# A minibinder against dihydrofolate reductase

The target, dihydrofolate reductase: MLSLIAAVTDKGIIGNEGTLIWTIKKDLKHFREKTMGKKMIMGRTTFESFRKPLPGREHIVLTRDESYDVPEGVKLIHGMEEALEYSKLDEEVFVIGGGEIYRKLILHCSTLYITWVHNDFEGDTVFPIEMLDSFELVESIDDTDEESGMKLTFAEYRKKTRKN

The starting binder, 78 residues long: SLEERLERLASRIIELLRRAKEGDEEALEELERIAEEEAGGDSELADIIYLRVSLPPSQYDQAYKVVMSYYRERAARQ

Computed backbone of the complex, before any changes:
């Protein structure tokens, strides 16, 4: 099953030039807690933004470039068909971005973990907020990150079930 | 004091992150050693080190506070 995890401003901003534009301790902790021990699907830009693969998590890079080279232990896939095979697994596989990968895979996810960052930061990479219409909010926890003073909402969405 | 030692450790992490962002390979190697050695490779500090966090100078203080919070929590667990 695919799950998606993202930190998103109220206006849908997720980053600038392929990187996080700030550090929020509670969001980093939430990301680590959800993804530890799991498989993570990401785009090339997101993977290249890591200084090294994150410990304890399997990295799956989705790119159309068949000659792209990845370190030992990193899996390379090239198309939506390969990516969607992960949705058939009886384990939780995370979609972690960036914006193009979120847009391609969000409607194939069963669960979305969205951290809403309540701030008007600017950036060049956007989350497909309009696609949330296909999901229902099932849990919402408001919190404040003491170190940054940032107000957050940890939201969980579930894919809507269509009736026949 | 303990607090002063933790402040030096956190300040070092932030300086190394800045240098590594600017392409200093020695700073990157030191960060990786710190992540593997001091944090055991399985910690919030290792995630901060390995995630590419693009920090303009105006946000270095916030990153410092996060690293300080990690070190204080680690010290309290001992």
């Amino acid at each position: 099953m695919l799950s998606l995890i993202a930190a998103v401003t109220d206006k849908g901003i997720i980053g600038n030039e392929g990187t996080l534009i700030w550090t929020i301790k509670k969001d980093l902790k939430h990301f680590r807690e959800k993804t530890m021990g799991k498989k993570m699907i990401m785009g090339r830009t997101t993977f290249e933004s890591f200084r090294k693969p994150l410990p304890g998590r399997e990295h799956i890079v989705l790119t159309r470039d068949e000659s792209y080279d990845v370190p030992e232990g990193v899996k390379l896939i090239h198309g939506m068909e390969e990516a969607l095979e992960y949705s058939k697994l009886d384990e939780e596989v995370f979609v972690i971005g960036g914006g193009e990968i979120y847009r391609k895979l969000i409607l194939h996810c069963s669960t979305l973990y969205i951290t809403w960052v309540h701030n008007d930061f600017e950036g060049d990479t956007v989350f497909p907020i309009e696609m949330l219409d296909s999901f229902e909010l099932v849990e919402s926890i408001d919190d404040t990150d003491e170190e940054s003073g940032m107000k957050l909402t940890f939201a969980e969405y579930r894919k809507k079930t269509r009736k026949n | 004091s303990l607090e002063e030692r933790l402040e030096r450790l956190a300040s070092r992490i932030i300086e190394l992150l800045r240098r590594a962002k600017e392409g200093d390979e020695e700073a990157l190697e030191e960060l990786e050693r710190i992540a593997e050695e001091e944090a055991g490779g399985d910690s919030e500090l290792a995630d901060i080190i390995y995630l590419r966090v693009s920090l303009p100078p105006s946000q270095y203080d916030q990153a410092y506070k996060v690293v300080m919070s990690y070190y204080r929590e680690r010290a309290a667990r001992q």

The site mixes hydrophobic surface with positive charge. The target's T19 to T23 loop leads into a helix bearing K25, L28, K29, F31 and R32. A second stretch, S49 to R57, sets F50, L54 and P55 among the basic R51, K52 and R57, while E147 and S148 come from a separate loop. The binder meets this surface with helices 2, 3 and 4 and their connecting loops.

All structures and outcomes here are computed predictions, untested by experiment. Each variant is built on the current lead, initially the starting binder, and compared with it.

## The binder's loops and their flanking helices

The first variant, S54->Y with S69->W, is predicted to weaken binding. Binder S54 only grazes target I21, but S69, on helix 4, hydrogen bonds to target K25 and E147. A bulky indole may fit poorly between those charges. The variant cannot be placed reliably on the target, however, so its contacts are unknown.

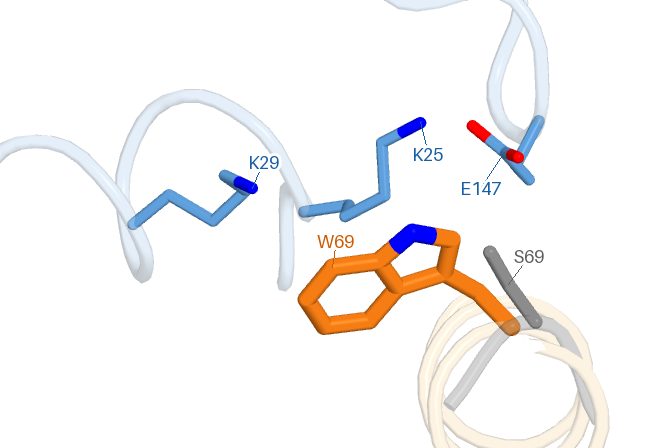
S69->W beside target K25, K29 and E147, with the old side chain gray, the new one orange and target residues blue. Dashes in these pictures mark polar contacts in a single prediction; only those that persist from model to model count as bonds in the text.

D42->F with P56->G is predicted to destabilize the complex greatly. In the lead, the backbone of D42 hydrogen bonds to target R32, and P56 brushes target I21. Removing an acid near an arginine and loosening a loop with glycine could both be costly, though this variant's placement is also too uncertain to tell.

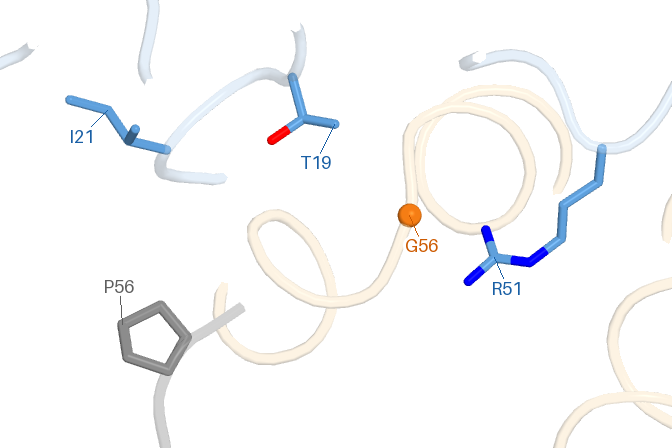
P56->G laid onto the earlier design's pose, near target T19, I21 and R51.

Combining G41->N and I49->V is predicted to weaken binding. Binder G41 lies at the fringe of target P55, and the I49 backbone hydrogen bonds to target R51. Both mutations could alter backbone preferences, but no dependable model of the complex emerges to show it. The starting binder remains the lead.

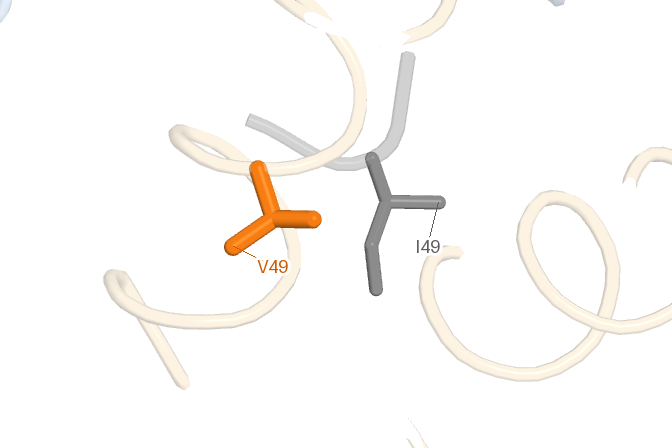
I49->V laid onto the earlier design's pose, with no target residue near enough to draw.

## Helix 3 and the target's basic side chains

A46->L with Y71->F is predicted to strengthen binding greatly, and this variant becomes the current lead. A46 has no steady target contact, whereas leucine reaches the ring of target P55, a natural partner for an aliphatic side chain. Position 71 stays off the interface. Binder S43 also settles against that proline, and binder E25 and E44 gain salt bridges to target R51 and K29, respectively, although D47 loses its packing against target R32. The new leucine contact is an appealing explanation, but F71 could contribute through the fold.

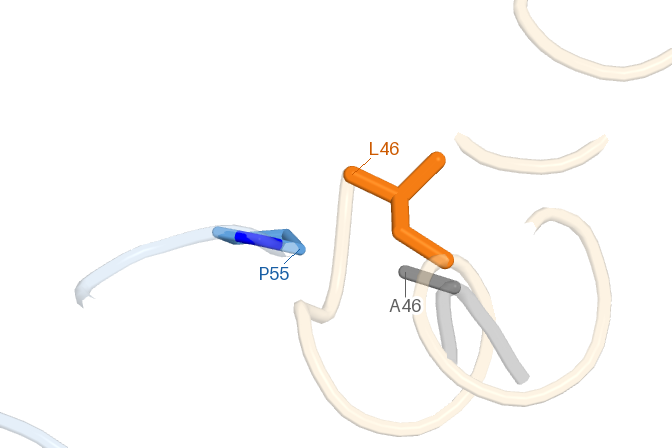
A46->L next to target P55.

E32->M and S69->E together are predicted to destabilize the complex severely. Methionine lies against target K52 but cannot keep the salt bridge that E32 makes. Binder E69 trades serine's hydrogen bonds for a salt bridge to target K25, while bringing its charge close to target E147. The lost ion pair and the new repulsion are both plausible costs.

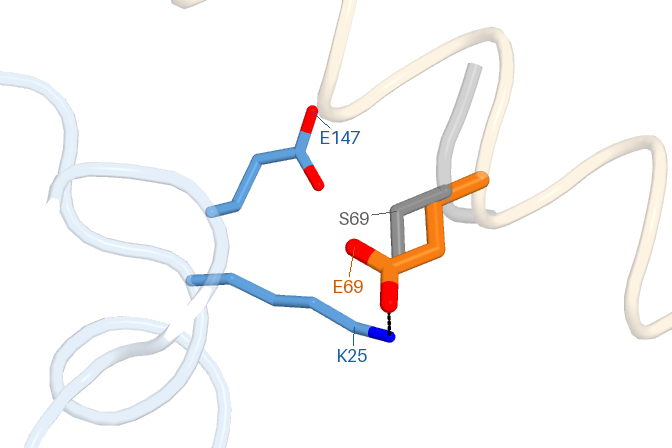
S69->E with target K25 and E147.

For L28->Q with E44->Y, the prediction is much weaker binding. Binder L28 rests against target R51 and K52, presumably along their aliphatic stems, and glutamine retains only the arginine. Y44 spreads over target L28, K29 and R32 but gives up the salt bridge to K29. The bridges from binder E25 to target R51 and from binder D47 to target R32 also disappear, so the loss may be spread across the interface.

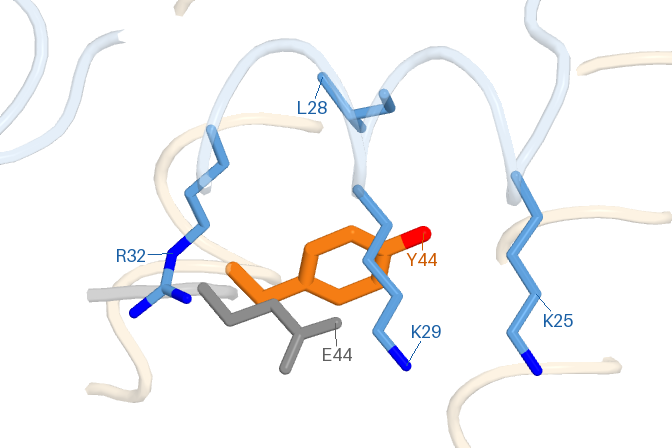
E44->Y among target K25, L28, K29 and R32.

## Around the target's T19 to T23 loop and the adjoining helix

L45->M with R52->N is predicted to stabilize the complex substantially, and both mutations are carried into the current lead. Neither residue at 45 makes steady contact with the target. Before the change, binder R52 lies against target T23 and hydrogen bonds to it and to the target's W22 backbone; asparagine keeps just the bond to T23. Binder L55 now nestles against target W22 and T23, and Y50 reaches target L54, while Q59 loses its bond to the target's I21 backbone. A smaller, neutral residue may let the neighboring loop seat better, although M45 could also matter.

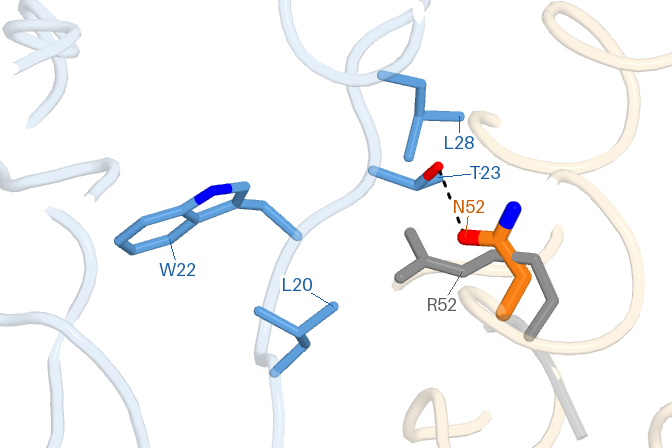
R52->N near target L20, W22, T23 and L28.

Pairing P56->S with E73->G is predicted to weaken binding sharply. In this lead, P56 sits against target I21, and E73 forms salt bridges with target K25 and K29. Neither replacement holds a steady contact. Both probably add flexibility too, serine in the loop and glycine in helix 4.

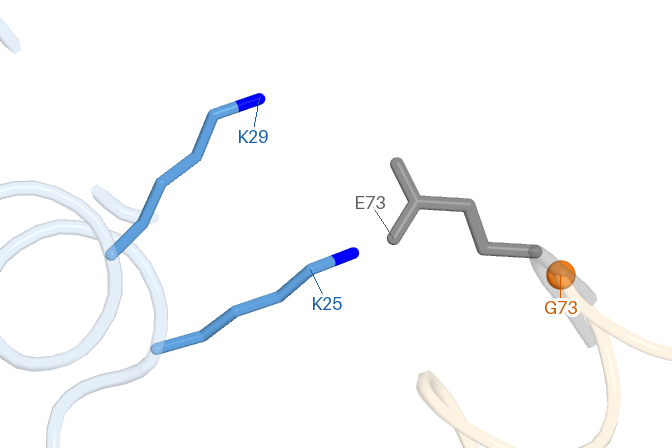
E73->G opposite target K25 and K29.

E44->Y with A63->L leaves predicted binding essentially unchanged, and the lead stands. Tyrosine again exchanges a salt bridge for contact along target L28, K29 and R32, while L63 turns a glancing approach to target T23 into real packing. Tyrosine at 44 can therefore be accommodated. That casts some suspicion on L28->Q in the earlier pairing, though the backgrounds differ.

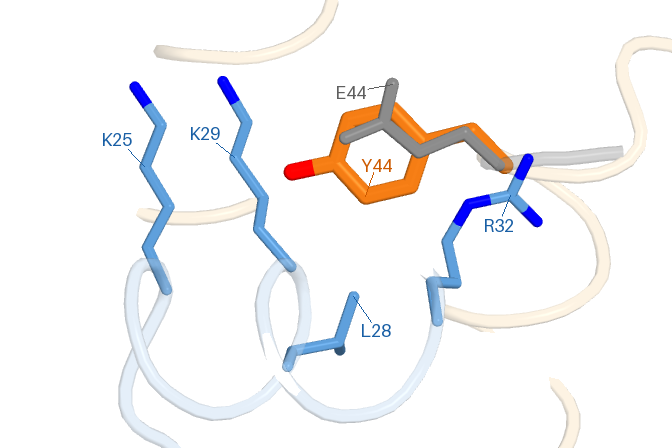
E44->Y alongside target K25, L28, K29 and R32.

## Along the target's S49 to P55 stretch and R32

A large destabilization is predicted for the complex carrying the next pair.

N52->I with V53->F is predicted to destabilize the complex markedly. Isoleucine cannot reproduce the hydrogen bond from N52 to target T23 and scarcely reaches it. Binder V53 fits against target F50 and R51, whereas phenylalanine keeps only R51, perhaps because the ring is too large. Target R51 also loses its hydrogen bond to the binder's A20 backbone and its salt bridge to binder E25.

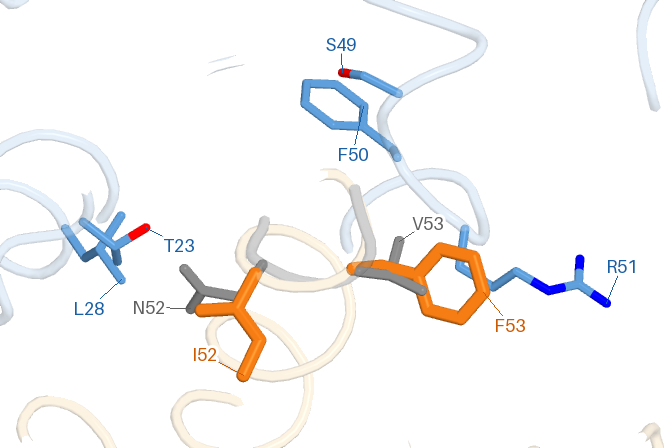
V53->F and N52->I with target T23, L28, S49, F50 and R51.

With S43->P and S54->R, binding is predicted to weaken considerably. Binder S43 hydrogen bonds to target R32 through both backbone and side chain. Proline, lacking a hydroxyl and an amide hydrogen, only skims target R32, M36 and P55. Binder R54 stays against target S49 but moves its hydrogen bond from that residue's backbone to that of target E48. Binder D47 loses its bridge to target R32 as well, suggesting a disturbed polar network there.

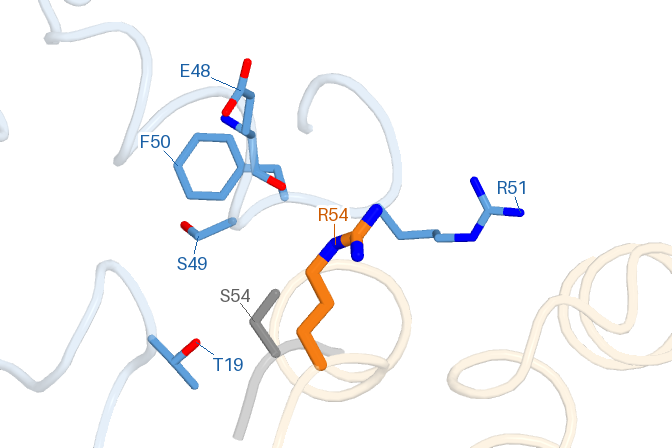
S54->R near target T19, E48, S49, F50 and R51.

E32->K plus E44->P is predicted to be strongly destabilizing. Lysine puts a positive charge beside target K52, where glutamate makes a salt bridge. P44 gives up the bridge to target K29 and most of the contact with target R32, and neighboring binder S43 loses its hold on target R32 and P55. Both variants that remove binder E32 fare badly, consistent with a preference for an acid there, though neither changes it alone.

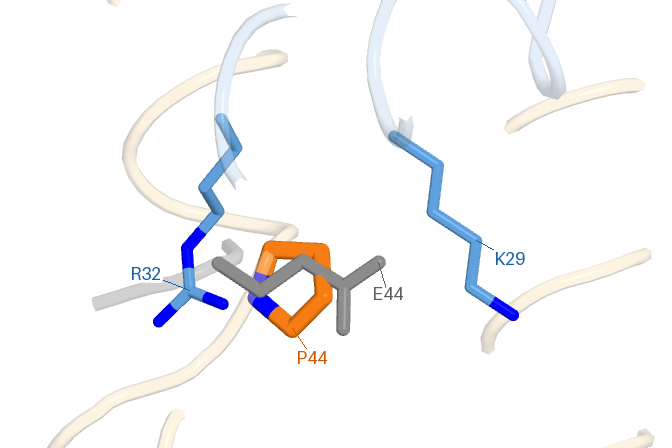
E44->P beside target K29 and R32.

Introducing L46->I and A63->L has little effect on the predicted stability of the complex, so neither is kept. Isoleucine meets target P55 as leucine does, and L63 again contacts target T23. That gain may be offset elsewhere: binder Y50 leaves target P55, binder L55 leaves target L20, and Q59 loses its hydrogen bond to the target's T23 backbone.

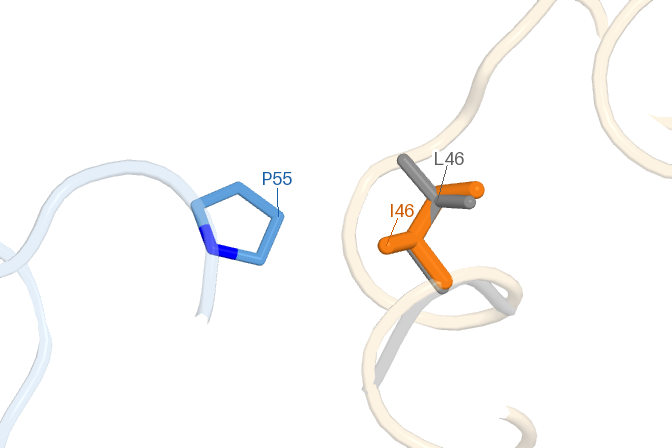
L46->I against target P55.

## The binder's L55 loop and the helices on either side

E44->L with L55->P is predicted to weaken binding greatly. Binder L55 spans target L20, W22 and T23, of which proline retains only W22. Leucine at 44, like tyrosine, lies along target L28, K29 and R32 without a salt bridge. The whole binder shifts, and its S43 comes away from target R32 and P55, so the cause need not be local.

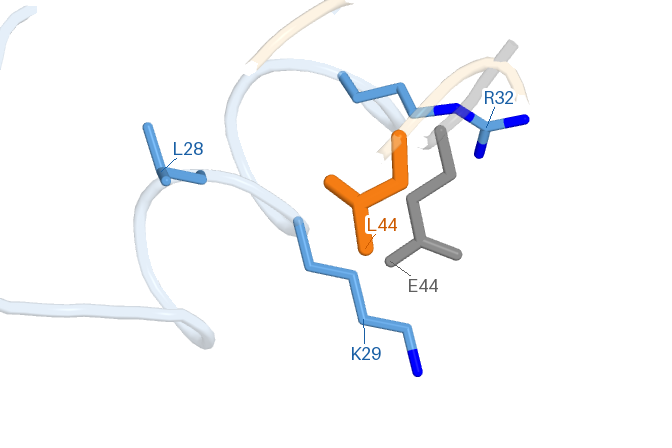
E44->L with target L28, K29 and R32.

The variant carrying L55->H and E73->I is predicted to form a far less stable complex. Histidine makes only marginal contact with target L20 and T23 and loses W22. Isoleucine abandons the salt bridges to target K25 and K29 without a steady contact in return. A more polar residue at a largely hydrophobic patch and a hydrophobic one opposite lysines both look like mismatches.

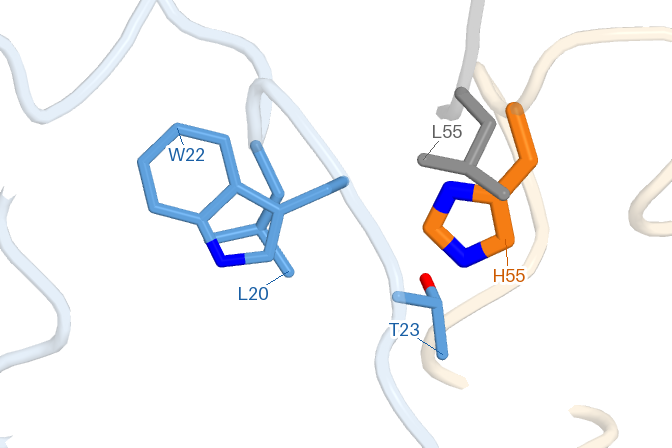
L55->H near target L20, W22 and T23.

D47->E together with Q59->E is predicted to weaken binding. The longer acid at 47 keeps the salt bridges to target R32 and R57 and adds packing against R32, but the binder's S43 backbone loses its bond to that arginine. E59 stays against target I21 and W22 yet no longer hydrogen bonds to the target's T23 backbone, plausibly because a carboxylate lacks glutamine's donor group.

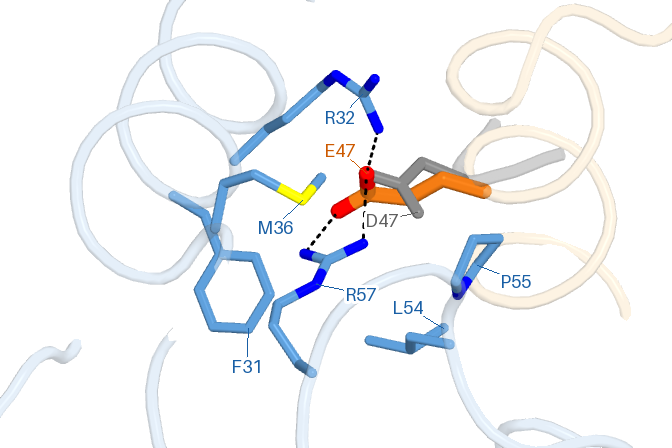
D47->E among target F31, R32, M36, L54, P55 and R57.

L46->V and L55->V are predicted to destabilize the complex severely. V46 still reaches target P55, but V55 loses target W22 and only grazes L20 and T23. Binder L28, Y50 and V53 also lose contact with target K52, P55 and F50, respectively. Valine seems too short to do leucine's job at 55, although shortening position 46 may add to the cost.

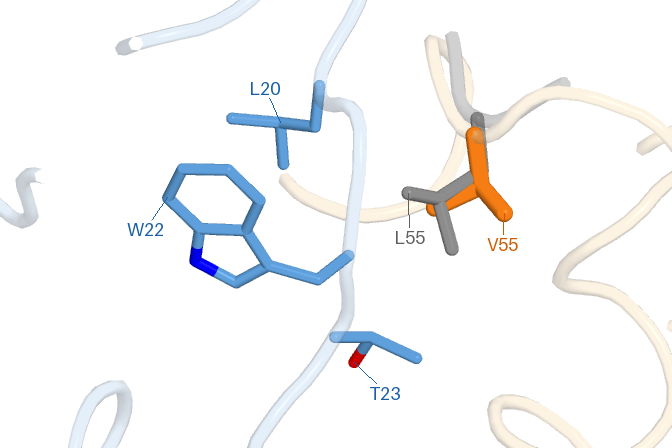
L55->V beside target L20, W22 and T23.

## The interface as a whole

The best design carries L45->M, A46->L, R52->N and Y71->F. It is predicted to bind much more strongly than the starting binder, and its interface is modelled with confidence.

Its sequence: SLEERLERLASRIIELLRRAKEGDEEALEELERIAEEEAGGDSEMLDIIYLNVSLPPSQYDQAYKVVMSYFRERAARQ

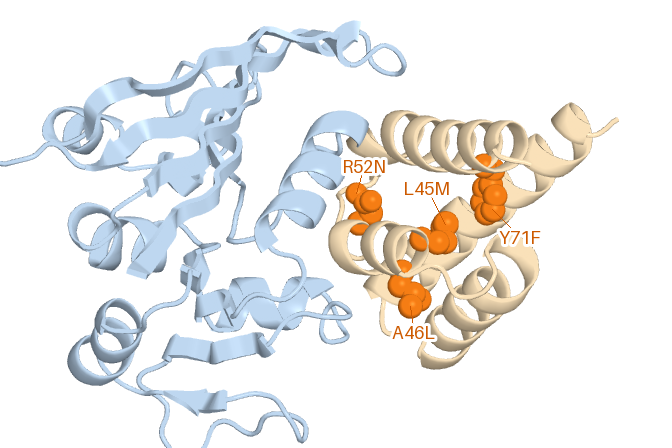
The final complex, with the target pale blue, the binder pale orange and the side chains that differ from the start as orange spheres.

The predictions favor a hydrophobic center surrounded by acids, though paired mutations make each single-position preference an inference. At the center, binder L46 and Y50 cover target P55, binder L51 meets target L28, F31, F50 and L54, and a compact V53 fits against target F50. Isoleucine appears acceptable at 46, while leucine is the only residue tried at 55 that spans target L20, W22 and T23. Binder P56 and L28 extend the packing to target I21 and K52.

Around this center, the favored acids pair with the target's bases: binder E25 with target R51, E32 with K52, D47 with R32 and R57, and E73 with K25 and K29. Binder E44 also pairs with target K29, though tyrosine is tolerated there in one setting. Neutral hydrogen-bonding side chains suit binder positions 43, 52, 54, 59 and 69.

The predictions argue against a positive charge facing target K52, an acid close to target E147, proline at binder 43 or 44, glycine at 56 or 73, and large side chains at 53, 54 or 69.